# Side-chain chemistry at a nanobody interface with N-acetyltransferase 9

A surface that mixes charged and nonpolar groups poses a chemical problem: a binder must cover the nonpolar parts while compensating each charge for the water it displaces. The site examined on vertebrate alpha/beta-tubulin-N-acetyltransferase 9 was of this kind, largely helical and rich in glutamate. All structures and binding outcomes described here came from calculation rather than experiment.

Target sequence: MRLNQNTLLLGKKVVLVPYTSEHVPRYHEWMKSEELQRLTASEPLTLEQEYAMQRSWREDADKCTFIVLDAEKWQAQPGTTEESCMVGDVNLFLTDLEDPTLGEIEVMIAEPSCRGKGLGTEAVLAMLSYGGDPQTDSE

Starting nanobody: QWQLVESGGGLVQAGGSLRLSCTASGFAIGRVTTGWYRQTAGNEREWVAMIYSRGRTDYADSVKGRFTISRDNAKNTVYLQMNSLKPEDTAVYYCAAFRSRRRSVSWGQGTPVTVSS

Residues were numbered sequentially along each chain, without an antibody numbering scheme. Each trial was built on, and compared with, the best design so far.

## 1. Positions 33 and 98

Tyrosine in place of Thr33, with tryptophan in place of Phe98, was predicted to be severely damaging. Thr33 in CDR1 had hydrogen-bonded to target Ser56, while Phe98 in CDR3 lay against target Ala52 and Met53. The variant could not be placed reliably. Larger side chains may have crowded the helix, but neither mutation was tested alone.

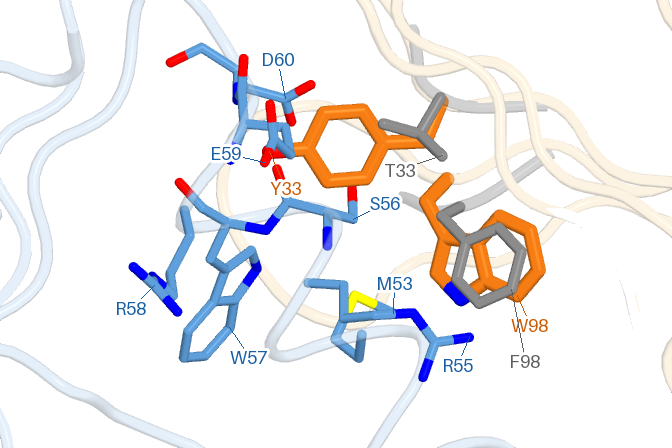
Tyr33 and Trp98 overlaid on the earlier pose near target Met53 and Ser56, with old side chains gray, new ones orange and target residues blue. In every panel, a dashed line is a polar contact in that particular model; the text goes by what most predictions agree on, which may be fewer bonds.

## 2. Position 100

With aspartate in place of Ser100, predicted affinity increased, and the mutation was kept. The CDR3 serine had hydrogen-bonded to target Asp60. Aspartate instead bonded to target Ser56, made a backbone hydrogen bond with Trp57, and fitted against both residues and Asp60. These gains apparently outweighed repulsion between the neighbouring carboxylates.

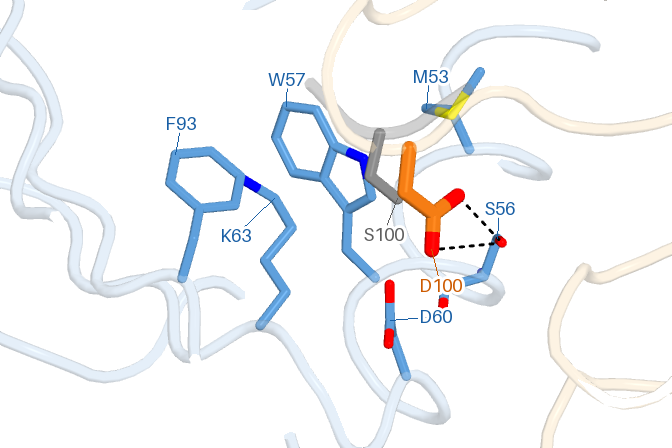
Aspartate in place of Ser100, near target Ser56, Trp57 and Asp60.

## 3. Positions 52 and 103

Arginine in place of Tyr52 and alanine in place of Arg103 were strongly disfavored by the calculation. Tyr52 in CDR2 had hydrogen-bonded to target Arg55. Arg103 in CDR3 had rested against target Met31, Leu45 and Trp57 and formed a salt bridge with Glu50. No dependable pose emerged, though alanine's short reach and a new positive charge near target Arg55 were both plausible causes.

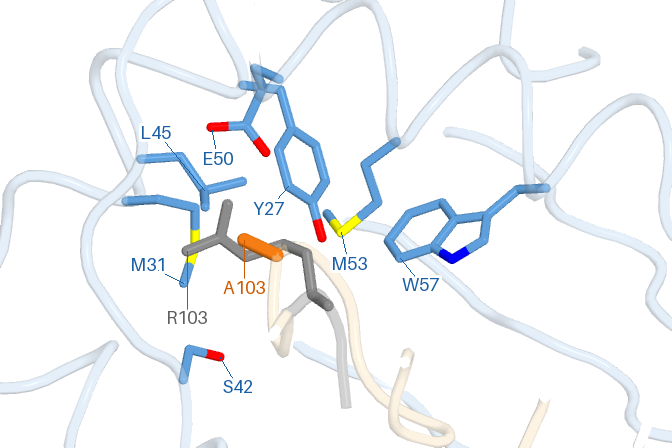
Alanine in place of Arg103, with target Met31, Glu50 and Trp57.

## 4. Positions 102 and 105

The variant with threonine in place of Arg102 and isoleucine in place of Val105 was predicted to bind better and became the best design so far. In CDR3, Thr102 only grazed target Ala41, against which arginine had rested. Isoleucine, one carbon larger than valine, turned marginal contacts into a close fit against target Leu45 and Gln49. Binder Arg103 lost its backbone-to-backbone hydrogen bond with target Glu43.

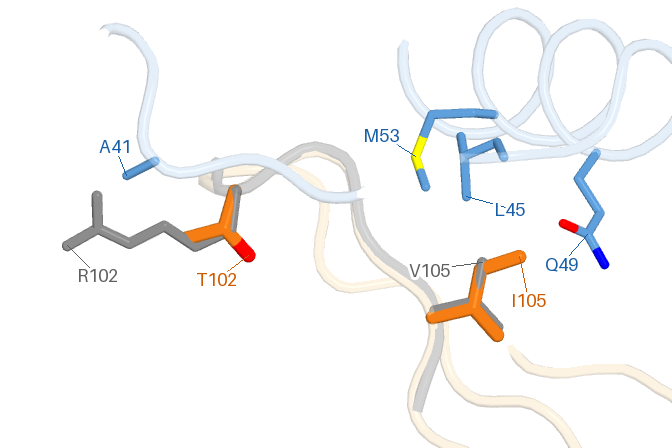
The Thr102 and Ile105 mutations, with target Ala41, Leu45 and Gln49.

## 5. Positions 54 and 103

Predicted affinity decreased sharply with lysine in place of Arg54 and methionine in place of Arg103. Lys54 in CDR2 kept contact with target Ala61 but not Glu59. Met103 still met target Met31 and Trp57, but lacked the salt bridge to Glu50 and the hydrogen bond to the Glu43 backbone. Binder Ser53 and Asp100 also lost hydrogen bonds. Nonpolar contact alone seemed insufficient at 103, although the lysine may have contributed.

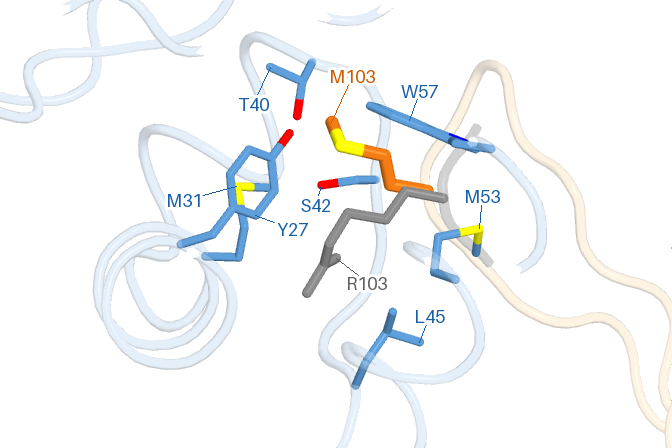
Methionine in place of Arg103, among target Tyr27, Met31 and Trp57.

## 6. Position 102

Restoring arginine in place of Thr102 was predicted to be tolerated, without clear benefit, so threonine stayed. Both residues merely brushed the target loop from Ala41 to Glu43. Elsewhere, binder Arg56 gained contact with target Glu59, and binder Asp58 lost its salt bridge to target Arg55. This neutral reversal pointed to Ile105 as the source of the gain in trial 4.

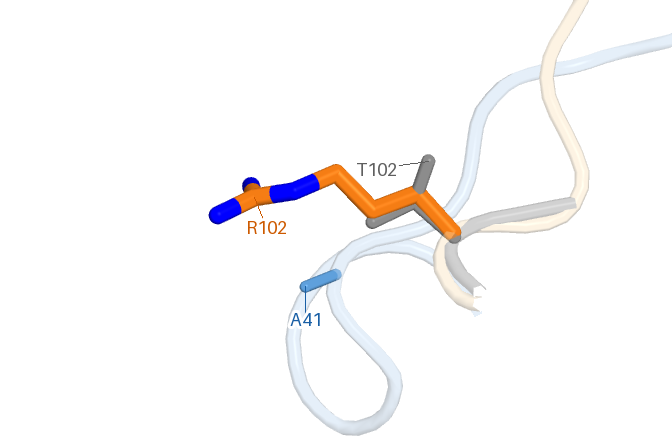
Arginine in place of Thr102, beside target Ala41.

## 7. Positions 50 and 105

Tryptophan in place of Met50, together with tyrosine in place of Ile105, gave a variant predicted to bind far worse. Met50 in CDR2 had touched target Ala52, and Ile105 had fitted against target Leu45 and Gln49. The binding geometry became uncertain, perhaps because one or both rigid aromatic side chains lacked room.

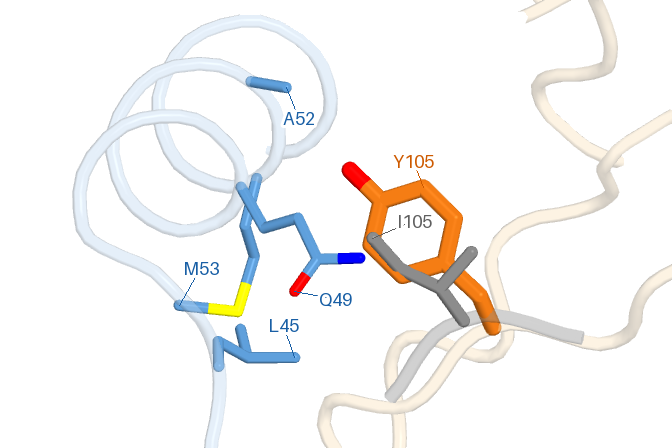
Tyrosine in place of Ile105, with target Leu45 and Gln49.

## 8. Positions 54 and 56

Serine in place of Arg54 and phenylalanine in place of Arg56 were favored by the calculation, and both CDR2 mutations were carried forward. Ser54 added a hydrogen bond to target Glu59. Phe56 made little contact and gave up a salt bridge to that glutamate, but removed a positive charge near target Arg58. The new bond, the relieved repulsion or both could have explained the gain.

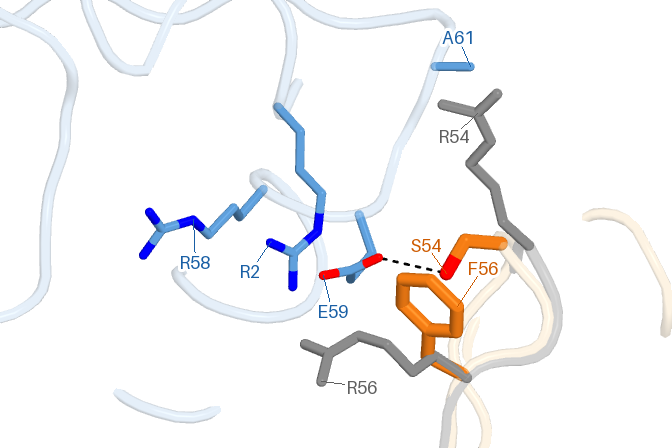
The Ser54 and Phe56 mutations, near target Arg2, Arg58 and Glu59.

## 9. Position 100

Isoleucine in place of Asp100 was predicted to be damaging. It lay against target Trp57, Asp60 and Lys63, but the hydrogen bonds to Ser56 and Trp57 disappeared. Those bonds appeared to be worth more than relief from the like-charge pairing with target Asp60.

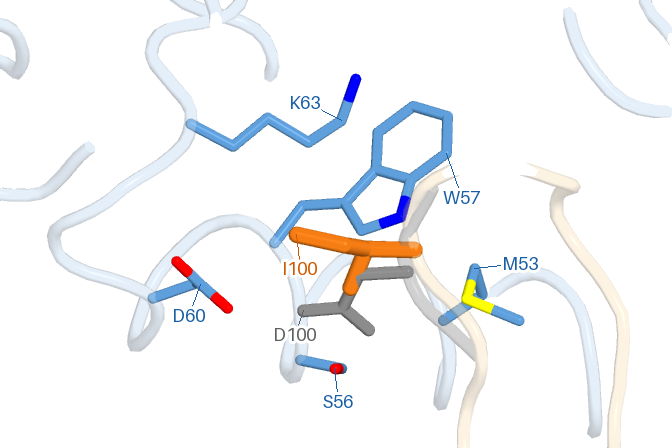
Isoleucine in place of Asp100, near target Trp57, Asp60 and Lys63.

## 10. Positions 98 and 102

Methionine in place of Phe98 and aspartate in place of Thr102 left predicted affinity essentially unchanged, and neither was retained. Methionine covered target Ala52, Met53 and Ser56 as phenylalanine had, suggesting that an aromatic ring was dispensable. Asp102 remained peripheral, while binder Met50 lost contact with target Ala52.

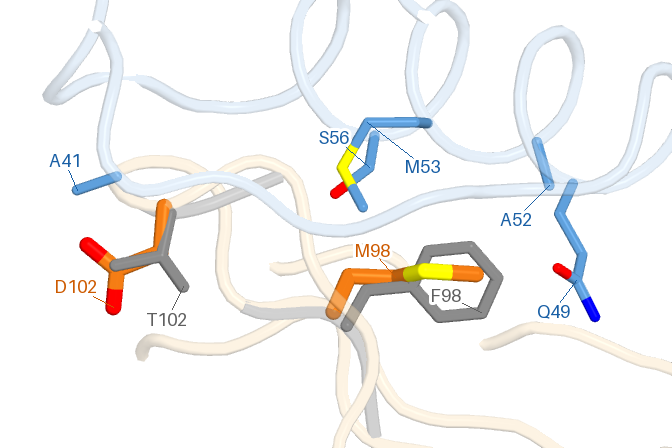
The Met98 and Asp102 mutations, with target Ala41, Ala52 and Met53.

## 11. Position 33

With leucine in place of Thr33, the nanobody was predicted to bind worse. Leucine reached target Ala52 and Ser56 but had no hydroxyl to bond with the serine. Binder Tyr37, Met50 and Tyr52 all lost interactions, while binder Arg31 gained hydrogen bonds, suggesting that the larger side chain had shifted the interface.

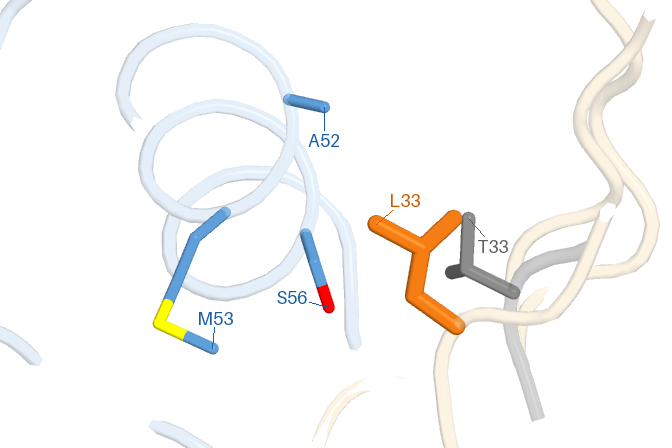
Leucine in place of Thr33, beside target Ala52 and Ser56.

## 12. Positions 54 and 105

Returning to arginine in place of Ser54 and valine in place of Ile105 decreased predicted affinity. Arginine lost the hydrogen bond to target Glu59, and valine lost the close fit against target Leu45 and Gln49. The result agreed with trials 4 and 8, though it did not separate the two costs.

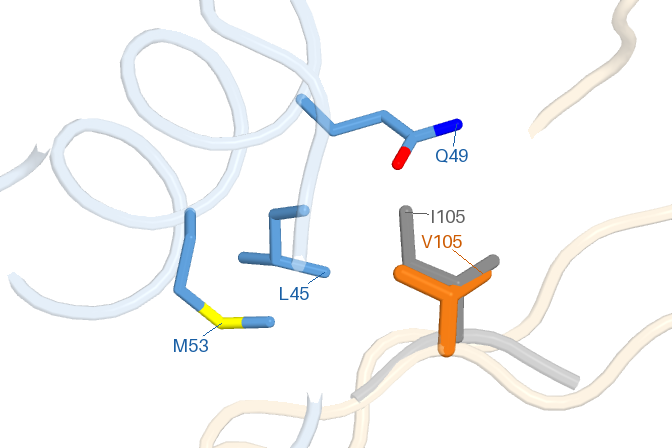
Valine in place of Ile105, with target Leu45, Gln49 and Met53.

## 13. Positions 52 and 100

Glutamate in place of Tyr52, combined with arginine in place of Asp100, was heavily disfavored by the calculation. Both original residues had hydrogen-bonded to the target stretch from Arg55 to Trp57. Although the new charges might have complemented target Arg55 and Asp60, no reliable complex was obtained, leaving the structural cause unresolved.

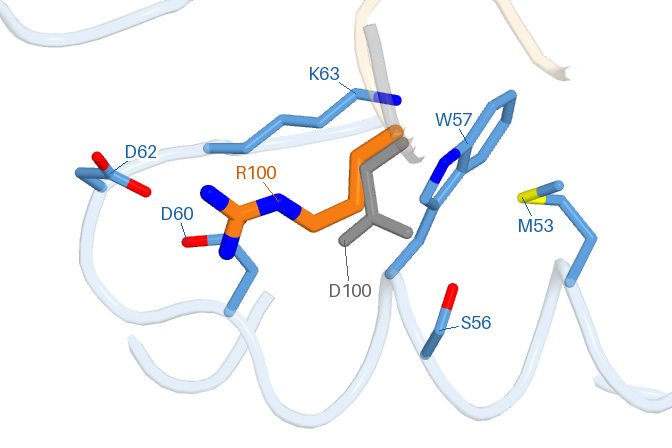
Arginine in place of Asp100, with target Ser56, Trp57 and Asp60.

## 14. Position 56

Tyrosine in place of Phe56 was predicted to be tolerated but offered no advantage, so phenylalanine remained. Tyrosine settled against target Arg2, which phenylalanine had only skimmed. Closer contact there apparently counted for little.

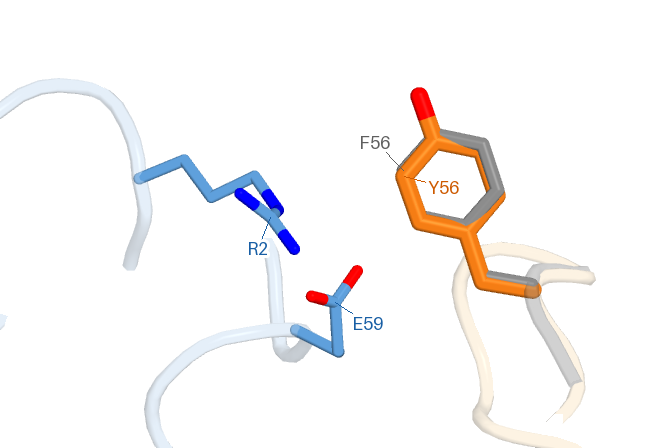
Tyrosine in place of Phe56, near target Arg2 and Glu59.

## 15. Positions 99 and 100

Glycine in place of Arg99 and glutamate in place of Asp100 caused a large decrease in predicted affinity. Arg99 had scarcely reached target Met53, and glycine made no lasting contact. Glu100 exchanged aspartate's interactions for a backbone hydrogen bond with target Lys63, and binder residues 52 to 54 lost hydrogen bonds. The longer acid may have fitted poorly, or glycine may have loosened CDR3.

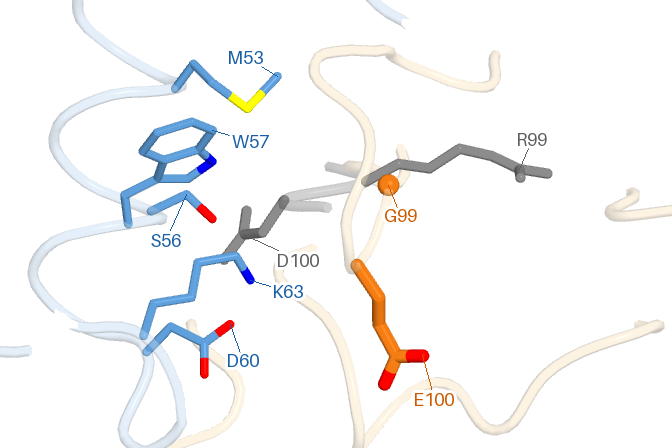
The Gly99 and Glu100 mutations, with target Met53, Ser56 and Lys63.

## 16. Positions 52 and 56

Asparagine in place of both Tyr52 and Phe56 was predicted to be damaging. Asn52 touched target Glu59 but no longer reached Arg55 or Ser56, and Asn56 found no steady partner. Binder Ser53 and Ser54 also lost their hydrogen bonds to target Glu59. The tyrosine's broader contacts made its loss the likelier cause, though this was not isolated.

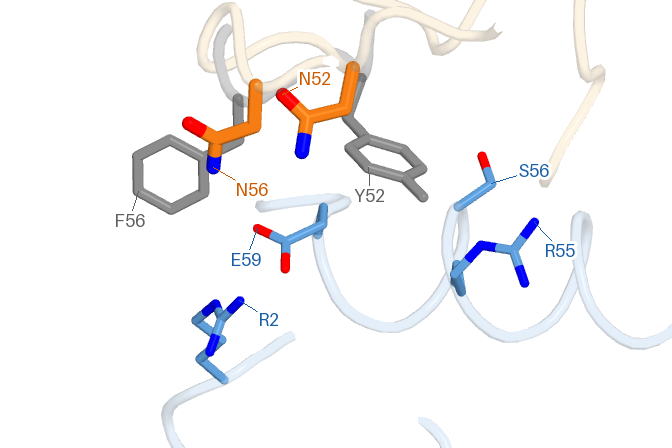
The Asn52 and Asn56 mutations, near target Arg55, Ser56 and Glu59.

## The resulting design and what the predictions favored

The best design overall came from trial 8 and carried Ser54, Phe56, Asp100, Thr102 and Ile105. It was predicted to bind far better than the starting nanobody, with a confidently modelled interface.

Final sequence: QWQLVESGGGLVQAGGSLRLSCTASGFAIGRVTTGWYRQTAGNEREWVAMIYSSGFTDYADSVKGRFTISRDNAKNTVYLQMNSLKPEDTAVYYCAAFRDRTRSISWGQGTPVTVSS

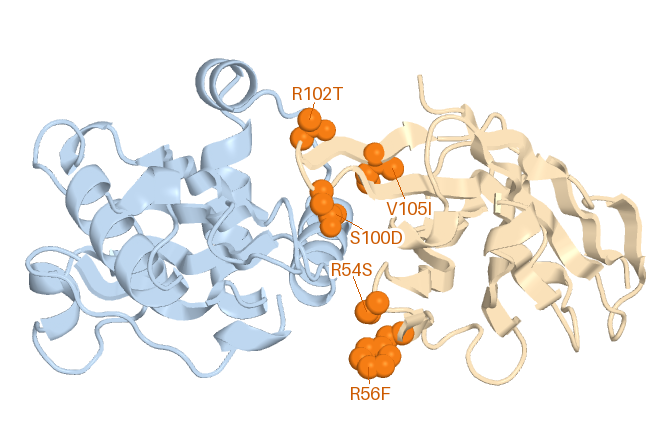
The final complex, with the target pale blue, the binder pale orange and side chains that differ from the start as orange spheres.

In CDR3, the predictions favored a short hydrogen-bonding side chain at 100, with aspartate the best tried, and isoleucine at 105 against target Leu45 and Gln49. Arginine at 103 combined nonpolar contact with a salt bridge to target Glu50. Phenylalanine or methionine served at 98, whereas 102 accepted positive, neutral or negative residues.

In CDR1 and CDR2, the preferred arrangement used hydroxyl groups: binder Thr33 bonded to target Ser56, binder Tyr52 to target Arg55, and binder Ser53 and Ser54 to target Glu59. Either phenylalanine or tyrosine suited position 56. Binder Tyr37, Asp58 and Arg101 also engaged the target, at Glu48, Arg55 and the Glu104 and Glu106 pair respectively, but were never varied.

The predictions argued against leucine at 33 and isoleucine at 100, each of which traded hydrogen bonding for nonpolar bulk. With less certainty, because the mutations came in pairs, they also disfavored replacing Tyr52 or Arg103, lengthening residue 100, and introducing larger aromatic side chains at 33, 50, 98 or 105.